# Designing a minibinder against a MarR family regulator

Target sequence: MNSQPADIYRVIEITERIHNTIISDFPMPDLPLNQRQVSILWFVFHHQKSSINDVARHFYISKSTASQAVSHLEKEQFLERTVNPENRREVILQLLERGRYWKAQFKEAERQLHEKYFSKIPQKDVDKMQEALENIQAIVEKEKSKN

Starting binder: MSFFDSDDDDDRRFEAFFELAFRSYEYYQYAKKNEGDDGDKVLKAKIIFVLGFPAGIVVMVTGNLEVADIVYKILQ

Computed backbone of the complex, before any changes:
């Protein structure tokens, strides 16, 4: 007959199960990085010669927080800070060999995730997901305006 | 054909997906480790994860980066 009625706790459970299933198919290498640090590394993969300020701006974090994450990525030899010889006040980030290798692995995971899962989602279901998010946004904005 | 010579749209889609999923998951894991099983923050973190993960999928499939902004505004 009908499955469980839809409610927020059931939606949370389903989402967590999907996330864990997808991640288990494409596990992160056993890297000494937390997921925020991986996200910043990914940003550098696609924004060569970006600065600490660019990272901070993109992730909506302080310059100090961005600098700490970059320092860890340097310590693990994924990337390095390089002073721009043409502008000594500009520090840019460049991938090292370990970073470039991981970039290739990430692109492959992206391709496989798309082929295995995301390309198979009917457009009507994607539209419903977007509509649901927009409806939730409206509720949140209304509640925030009361305070 | 080089991946790096293609449009940046595919890279931005996957980057947004990863950022939404990572941020949502990190909030959830942080809450679990710091609040225990019964914390109100754990439930809130799960709700944020429930929003971020599907939003990332929508962005990945459609390229509509405005959907990422929905989640960022909710997280503020």
């Amino acid at each position: 007959m009908n499955s469980q009625p839809a409610d927020i706790y059931r939606v949370i459970e389903i989402t967590e199960r999907i996330h864990n299933t997808i991640i288990s198919d494409f596990p992160m290498p056993d890297l000494p990085l937390n997921q925020r640090q991986v996200s910043i590394l990914w940003f550098v993969f696609h924004h060569q010669k970006s600065s600490i300020n660019d990272v901070a701006r993109h992730f909506y974090i302080s310059k100090s927080t961005a600098s700490q994450a970059v320092s860890h990525l340097e310590k693990e030899q994924f990337l390095e800070r390089t002073v721009n010889p043409e502008n000594r006040r500009e520090v840019i980030l460049q991938l090292l060999e370990r970073g470039r290798y991981w970039k290739a692995q990430f692109k492959e995971a992206e391709r496989q995730l798309h082929e295995k899962y995301f390309s198979k989602i009917p457009q009507k279901d994607v539209d419903k997901m977007q509509e649901a998010l927009e409806n939730i946004q409206a509720i949140v904005e209304k509640e925030k305006s009361k305070n | 054909m080089s991946f790096f010579d293609s449009d940046d749209d595919d890279d931005r889609r996957f980057e947004a997906f990863f950022e939404l999923a990572f941020r949502s998951y990190e909030y959830y894991q942080y809450a679990k480790k710091n609040e225990g099983d019964d914390g109100d923050k754990v439930l809130k973190a799960k709700i944020i994860f429930v929003l971020g993960f599907p939003a990332g999928i929508v962005v990945m499939v459609t390229g509509n980066l405005e959907v990422a902004d929905i989640v960022y505004k909710i997280l503020q």

The target is a DNA-binding MarR family transcriptional regulator from Sinobaca, and the binder is a helical protein of 76 residues. The site is mostly helical. It takes in the target's N-terminal stretch from I8 to I23, a middle region around W42, H46 and H58, and a C-terminal stretch from F106 onward.

Every structure and binding effect described here is computed, and none is measured. Each trial mutates the incumbent, the best binder so far, and is compared with it.

## Trial 1: F14M

F14, in the binder's first helix, packs against target W42, F106, E110 and L113. Replacing it with methionine leaves predicted affinity about the same, so the starting design remains the incumbent.

M14 keeps E110 and otherwise turns to target H46 and K107. The flexible side chain seems to trade one set of contacts for another of similar value.

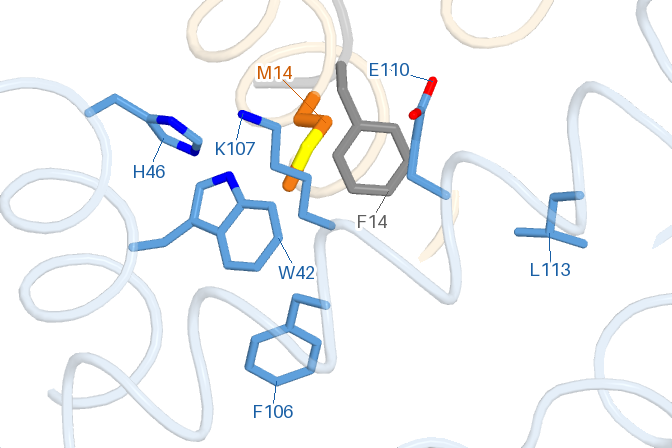
F14M near target W42, H46, K107 and E110, with the old side chain in gray, the new one in orange and target residues in blue. Each close-up shows one of several predicted models, with close polar atoms joined by dashes; the discussion ignores those that don't recur across predictions.

## Trial 2: F14W and F18W

Both phenylalanines lie in helix 1, F14 against target W42, F106, E110 and L113, and F18 against target V38 and F106. The double mutation gives a predicted gain and becomes the incumbent.

W14 packs on target E110, L113 and F118, while W18 lies against W42 and hydrogen-bonds to E110. Tryptophan offers a broader ring and an NH donor, which plausibly suit a hydrophobic patch containing a glutamate. This trial cannot divide the credit between the mutations.

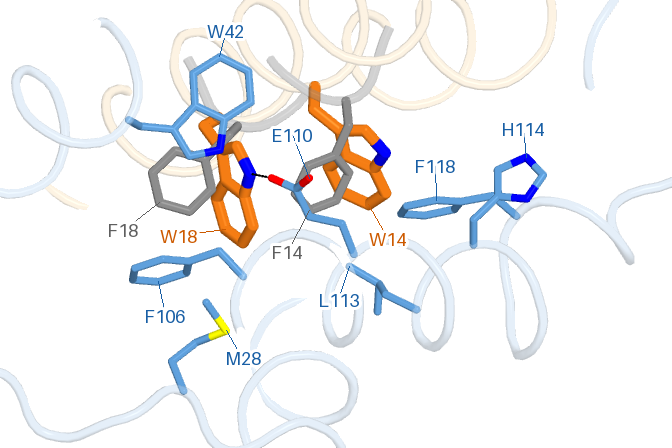
F14W and F18W among target W42, F106, E110, L113 and F118.

## Trial 3: F49M

In binder helix 2, F49 rests on target T15, E16 and H19. With methionine here, predicted affinity hardly moves, and F49 stays.

M49 retains only E16, while binder I74 picks up target I136 and Q137. Either the ring contributes little or the new packing makes up for it.

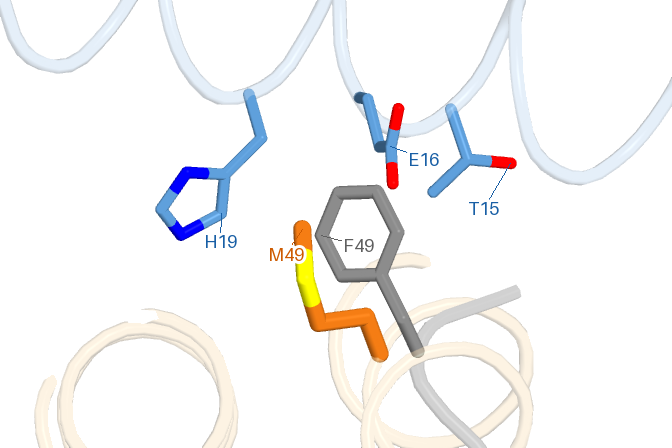
F49M beside target T15, E16 and H19.

## Trial 4: L51R, V67I and K73N

Binder L51, in helix 2, packs on target L133 and I136. In helix 3, V67 touches target Q130, and K73 makes a backbone hydrogen bond with target K144. The result is a large predicted loss, and all three mutations are dropped.

The variant cannot be placed reliably on the target, so its contacts are unknown. Putting a charged arginine against hydrophobic residues is a likely cause, but the other mutations may contribute.

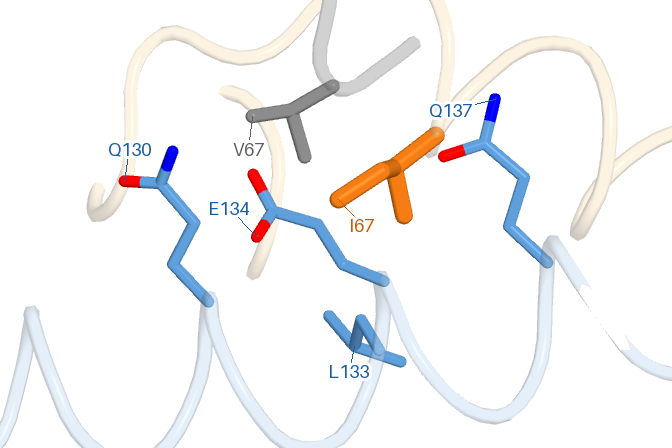
V67I with target Q130, L133, E134 and Q137.

## Trial 5: K73R

Binder K73, with its backbone hydrogen bond to target K144, now changes alone. Arginine brings neither a predicted gain nor a loss, and the incumbent stands.

R73 keeps that bond and adds a salt bridge to target E141. Ion pairs at an interface's edge compete with water, which may explain why this one adds so little.

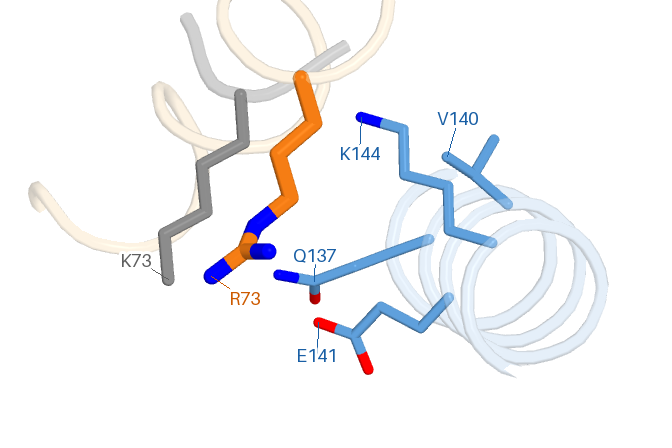
K73R near target E141 and K144.

## Trial 6: E19K, F49I and L51I

Binder E19, in helix 1, has no stable partner on the target. F49 packs on target T15, E16 and H19, and L51 on target L133 and I136. Predicted affinity is far lower, and the variant is discarded.

K19 finds no stable partner either. I49 keeps only H19 and I51 only L133, while binder Y25 and Q29 lose their contacts around target E16. Isoleucine branches close to the backbone and may fit these helical positions poorly, though the charge reversal at 19 could also matter.

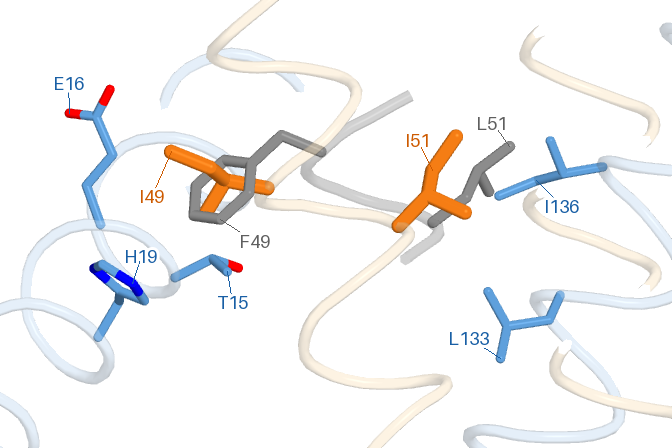
F49I and L51I with target T15, E16, H19, L133 and I136.

## Trial 7: E15D, F17N and F49S

In helix 1, binder E15 packs on target W42 and hydrogen-bonds to H58, and F17 packs on target F118. F49 covers target T15, E16 and H19. Together the mutations produce a large predicted loss, and none is kept.

No dependable binding arrangement emerges. Exchanging two aromatic rings for small polar groups probably strips away hydrophobic surface, and all three new residues are weaker helix formers. Their separate effects are unknown.

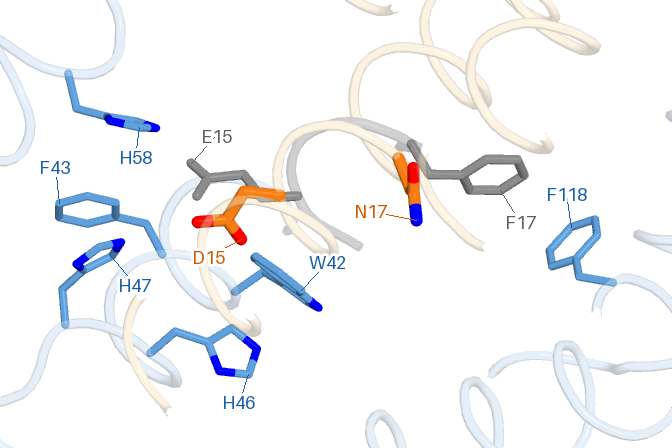
E15D and F17N, with the variant laid onto the earlier design's pose, near target W42, H46, H58 and F118.

## Trial 8: W14Y

Binder W14 lies against target E110, L113 and F118. Predicted affinity is lower with tyrosine, so tryptophan stays.

Y14 touches target E110 and R111 but leaves L113 and F118. The smaller ring, with its polar hydroxyl, appears to cover the hydrophobic patch less well. This single mutation supports a role for W14, at least when W18 is its neighbor.

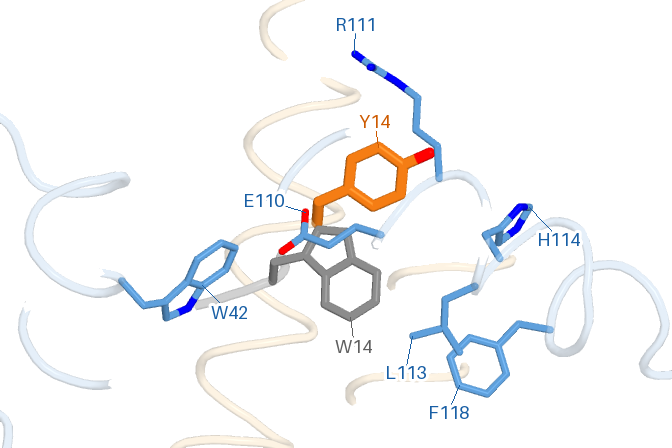
W14Y among target E110, R111, L113 and F118.

## Trial 9: F4M

F4 sits in the binder's N-terminal loop and makes no lasting target contact. Methionine leaves predicted affinity essentially unchanged and is not adopted.

M4 makes no lasting contact either, so the position probably lies outside the interface.

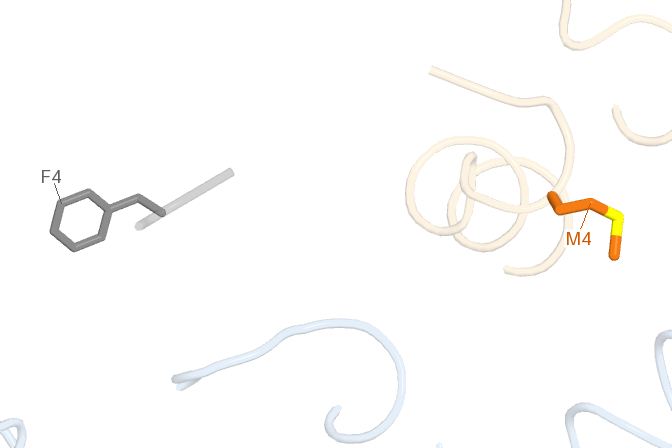
F4M, with the old binder laid onto the new pose and no target residue close enough to draw.

## Trial 10: S6L, D11S and E19Q

Binder S6, in the loop, and E19 have no stable target partners. D11, in helix 1, packs on and hydrogen-bonds to target H46 and forms a salt bridge with K107. This combination gives a predicted loss and is set aside.

S11 still touches H46 but loses both polar interactions. L6 stays clear of the target, and Q19 only grazes target H58 and F59. Losing the carboxylate at 11 is the most visible explanation, although it is not tested alone.

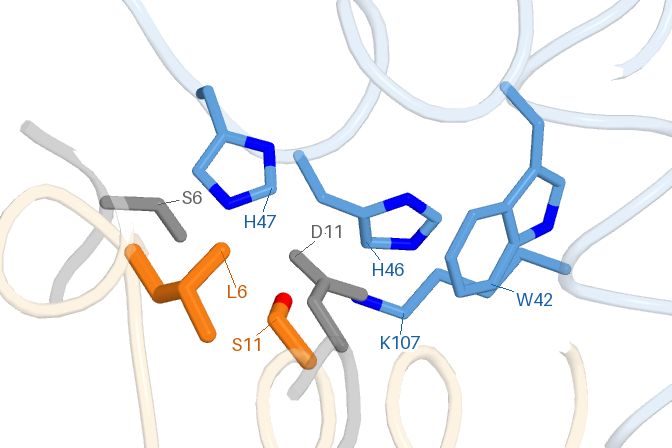
D11S and S6L, with target W42, H46, H47 and K107.

## Trial 11: A55N

A55, in binder helix 2, packs on target L133. Predicted affinity with asparagine is similar, and alanine is retained.

N55 still touches L133. Elsewhere the binder gains packing on target I8 and T15 and loses contacts with E16 and L133, shifts that may roughly cancel.

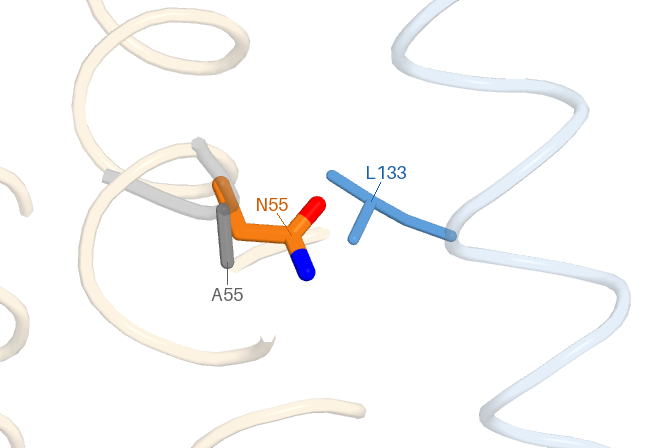
A55N beside target L133.

## Trial 12: Y25S and L43M

Binder Y25, in helix 1, packs on target E16 and H19 and hydrogen-bonds to N20. L43, in helix 2, has no persistent target contact. The pair makes no clear difference to predicted affinity and is not carried forward.

S25 touches and hydrogen-bonds to target H19, and M43 reaches target Y9. The tyrosine ring may be dispensable, or the new contacts may offset its removal.

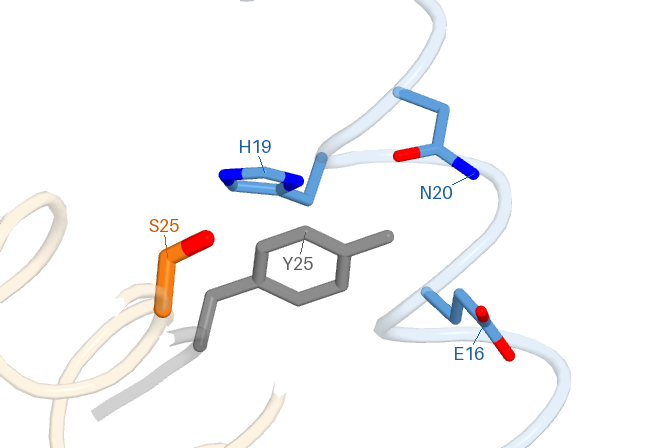
Y25S near target E16, H19 and N20.

## Trial 13: Y25H

Binder Y25, which contacts target E16, H19 and N20, now becomes histidine. Predicted affinity holds level, leaving the incumbent in place.

H25 keeps only the packing on target H19, and binder D10 gains a salt bridge to target K107. Together with trial 12, this suggests that position 25 accepts polar side chains of quite different sizes.

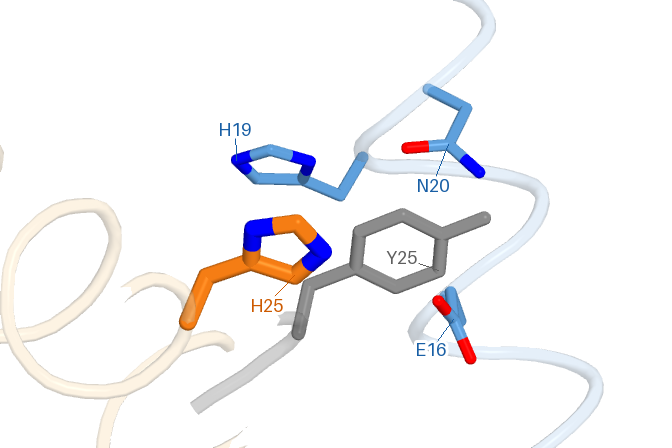
Y25H beside target E16, H19 and N20.

## Trial 14: F4L

The binder's loop residue F4, which has no regular partner on the target, changes to leucine. There is no appreciable predicted gain or loss, and F4 stays.

Like methionine, leucine forms no stable contact, which again suggests that this position contributes little.

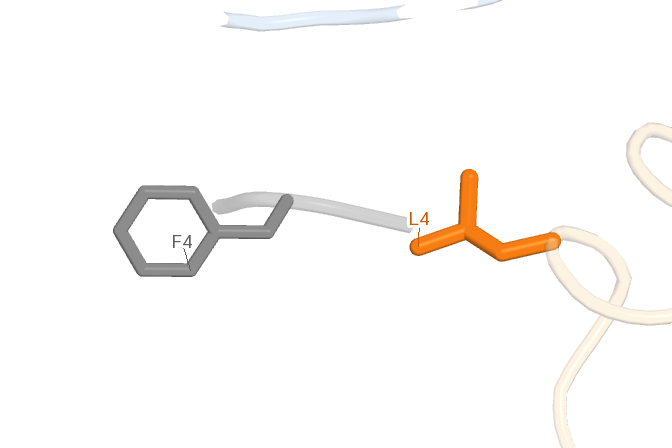
F4L, with the old binder laid onto the new pose and no target residue near enough to show.

## Trial 15: P54V

P54 lies within binder helix 2 and packs on target M129. Predicted affinity is higher with valine, and this variant becomes the incumbent.

V54 contacts both M129 and L133. Binder V50 also gains packing on target T15, and R23 a hydrogen bond to target H58. Valine suits these nonpolar neighbors and restores the backbone NH that proline lacks, so better packing and a more regular helix may both contribute.

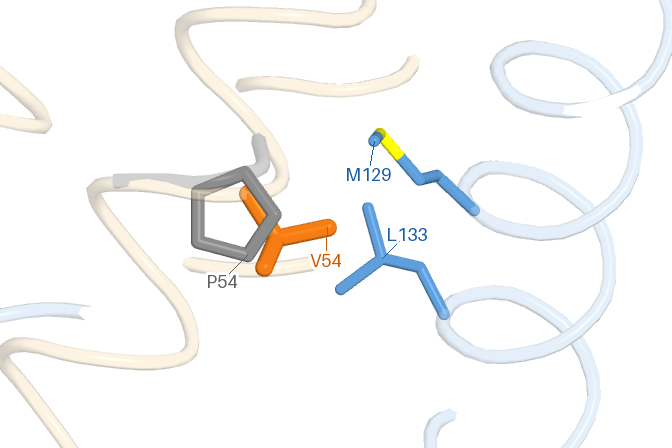
P54V against target M129 and L133.

## Trial 16: E19D and F53L

Binder E19 only brushes target H58, while F53, in helix 2, packs on target T15, I18 and H19. Predicted affinity is about the same after both changes, so the incumbent stands.

D19 remains at the fringe of H58. L53 keeps T15 and I18 but gives up H19, suggesting that a smaller hydrophobic side chain is adequate here.

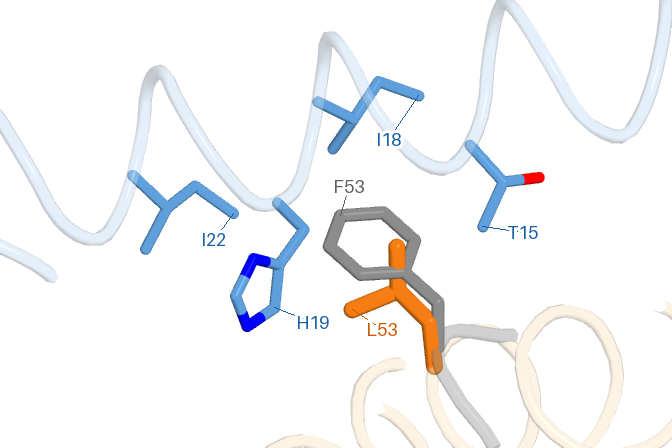
F53L with target T15, I18, H19 and I22.

## Trial 17: E19D, A21F and F53L

The same pair is now joined by A21F in helix 1. In the incumbent, E19 skims target H58, A21 skims target H19, and F53 packs on target T15, I18 and H19. The three mutations yield a predicted gain and are all carried forward.

F21 packs on target H19, I22 and I23, while L53 holds T15 and I18. D19 now touches target W42 and hydrogen-bonds to H58. Because A21F is the only difference from trial 16, it earns the credit in this background. Its ring probably fills space that alanine leaves empty, though it may depend on the smaller L53 for room.

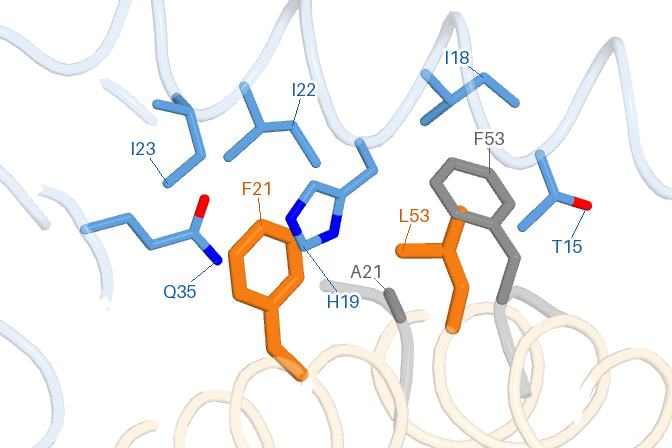
F53L and A21F among target T15, I18, H19, I22 and I23.

## Trial 18: E15A

Binder E15 packs on target W42 and H46. Trimming it to alanine has little effect on predicted affinity, and the incumbent is kept.

A15 makes only glancing contact with either residue, so the glutamate's packing appears to add little.

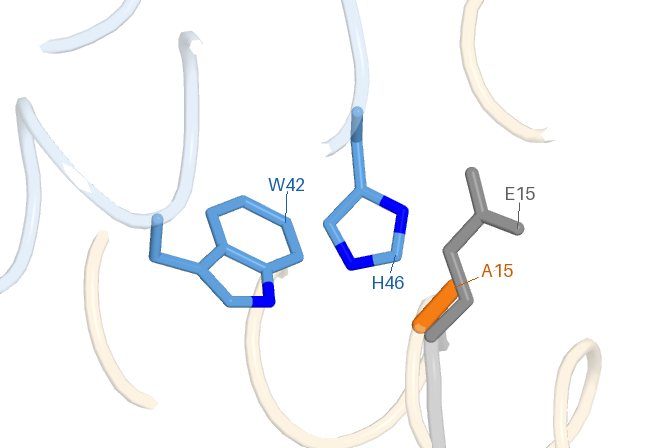
E15A beside target W42 and H46.

## The best design

The design from trial 17 is the best overall, carrying F14W, F18W, E19D, A21F, F53L and P54V. Its predicted affinity is far higher than that of the starting binder, and its interface is modelled with confidence.

Final sequence: MSFFDSDDDDDRRWEAFWDLFFRSYEYYQYAKKNEGDDGDKVLKAKIIFVLGLVAGIVVMVTGNLEVADIVYKILQ

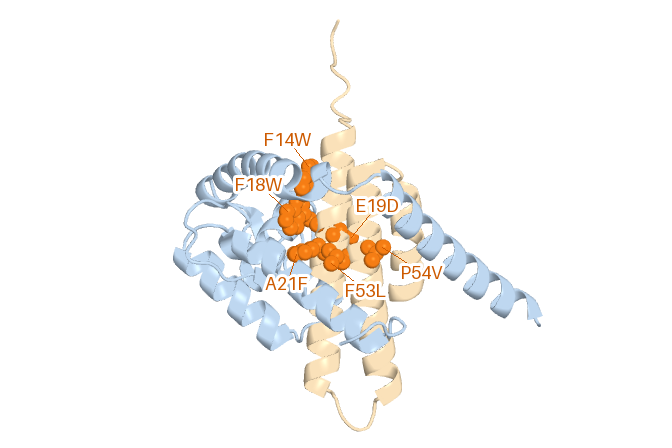
The whole final complex, with the target in pale blue, the binder in pale orange and the side chains that differ from the start as orange spheres.

## What this target wants from a binder

The predictions favor large aromatic side chains along binder helix 1. W14 covers target L113, H114 and F118, and tyrosine serves less well. W18, introduced alongside it, packs among target F26, W42, F106 and L113 and hydrogen-bonds to E110. F21 covers target H19, I22 and I23.

On helix 2, they favor nonpolar packing, with valine preferred to proline at 54, against target M129 and L133. Leucine at 51 meets target L133 and I136, and leucine at 53 is sufficient against target T15 and I18. Among the polar contacts, the salt bridge from binder D11 to target K107 looks worth preserving.

Binder positions 4, 15, 25, 55 and 73 tolerate the single mutations tried, without a predicted gain. The changes to avoid are a charge or β-branching at 51, small polar residues at 17 and 49, isoleucine at 49, and removal of the acid at 11. These warnings are tentative, because each comes from a predicted loss involving several mutations at once.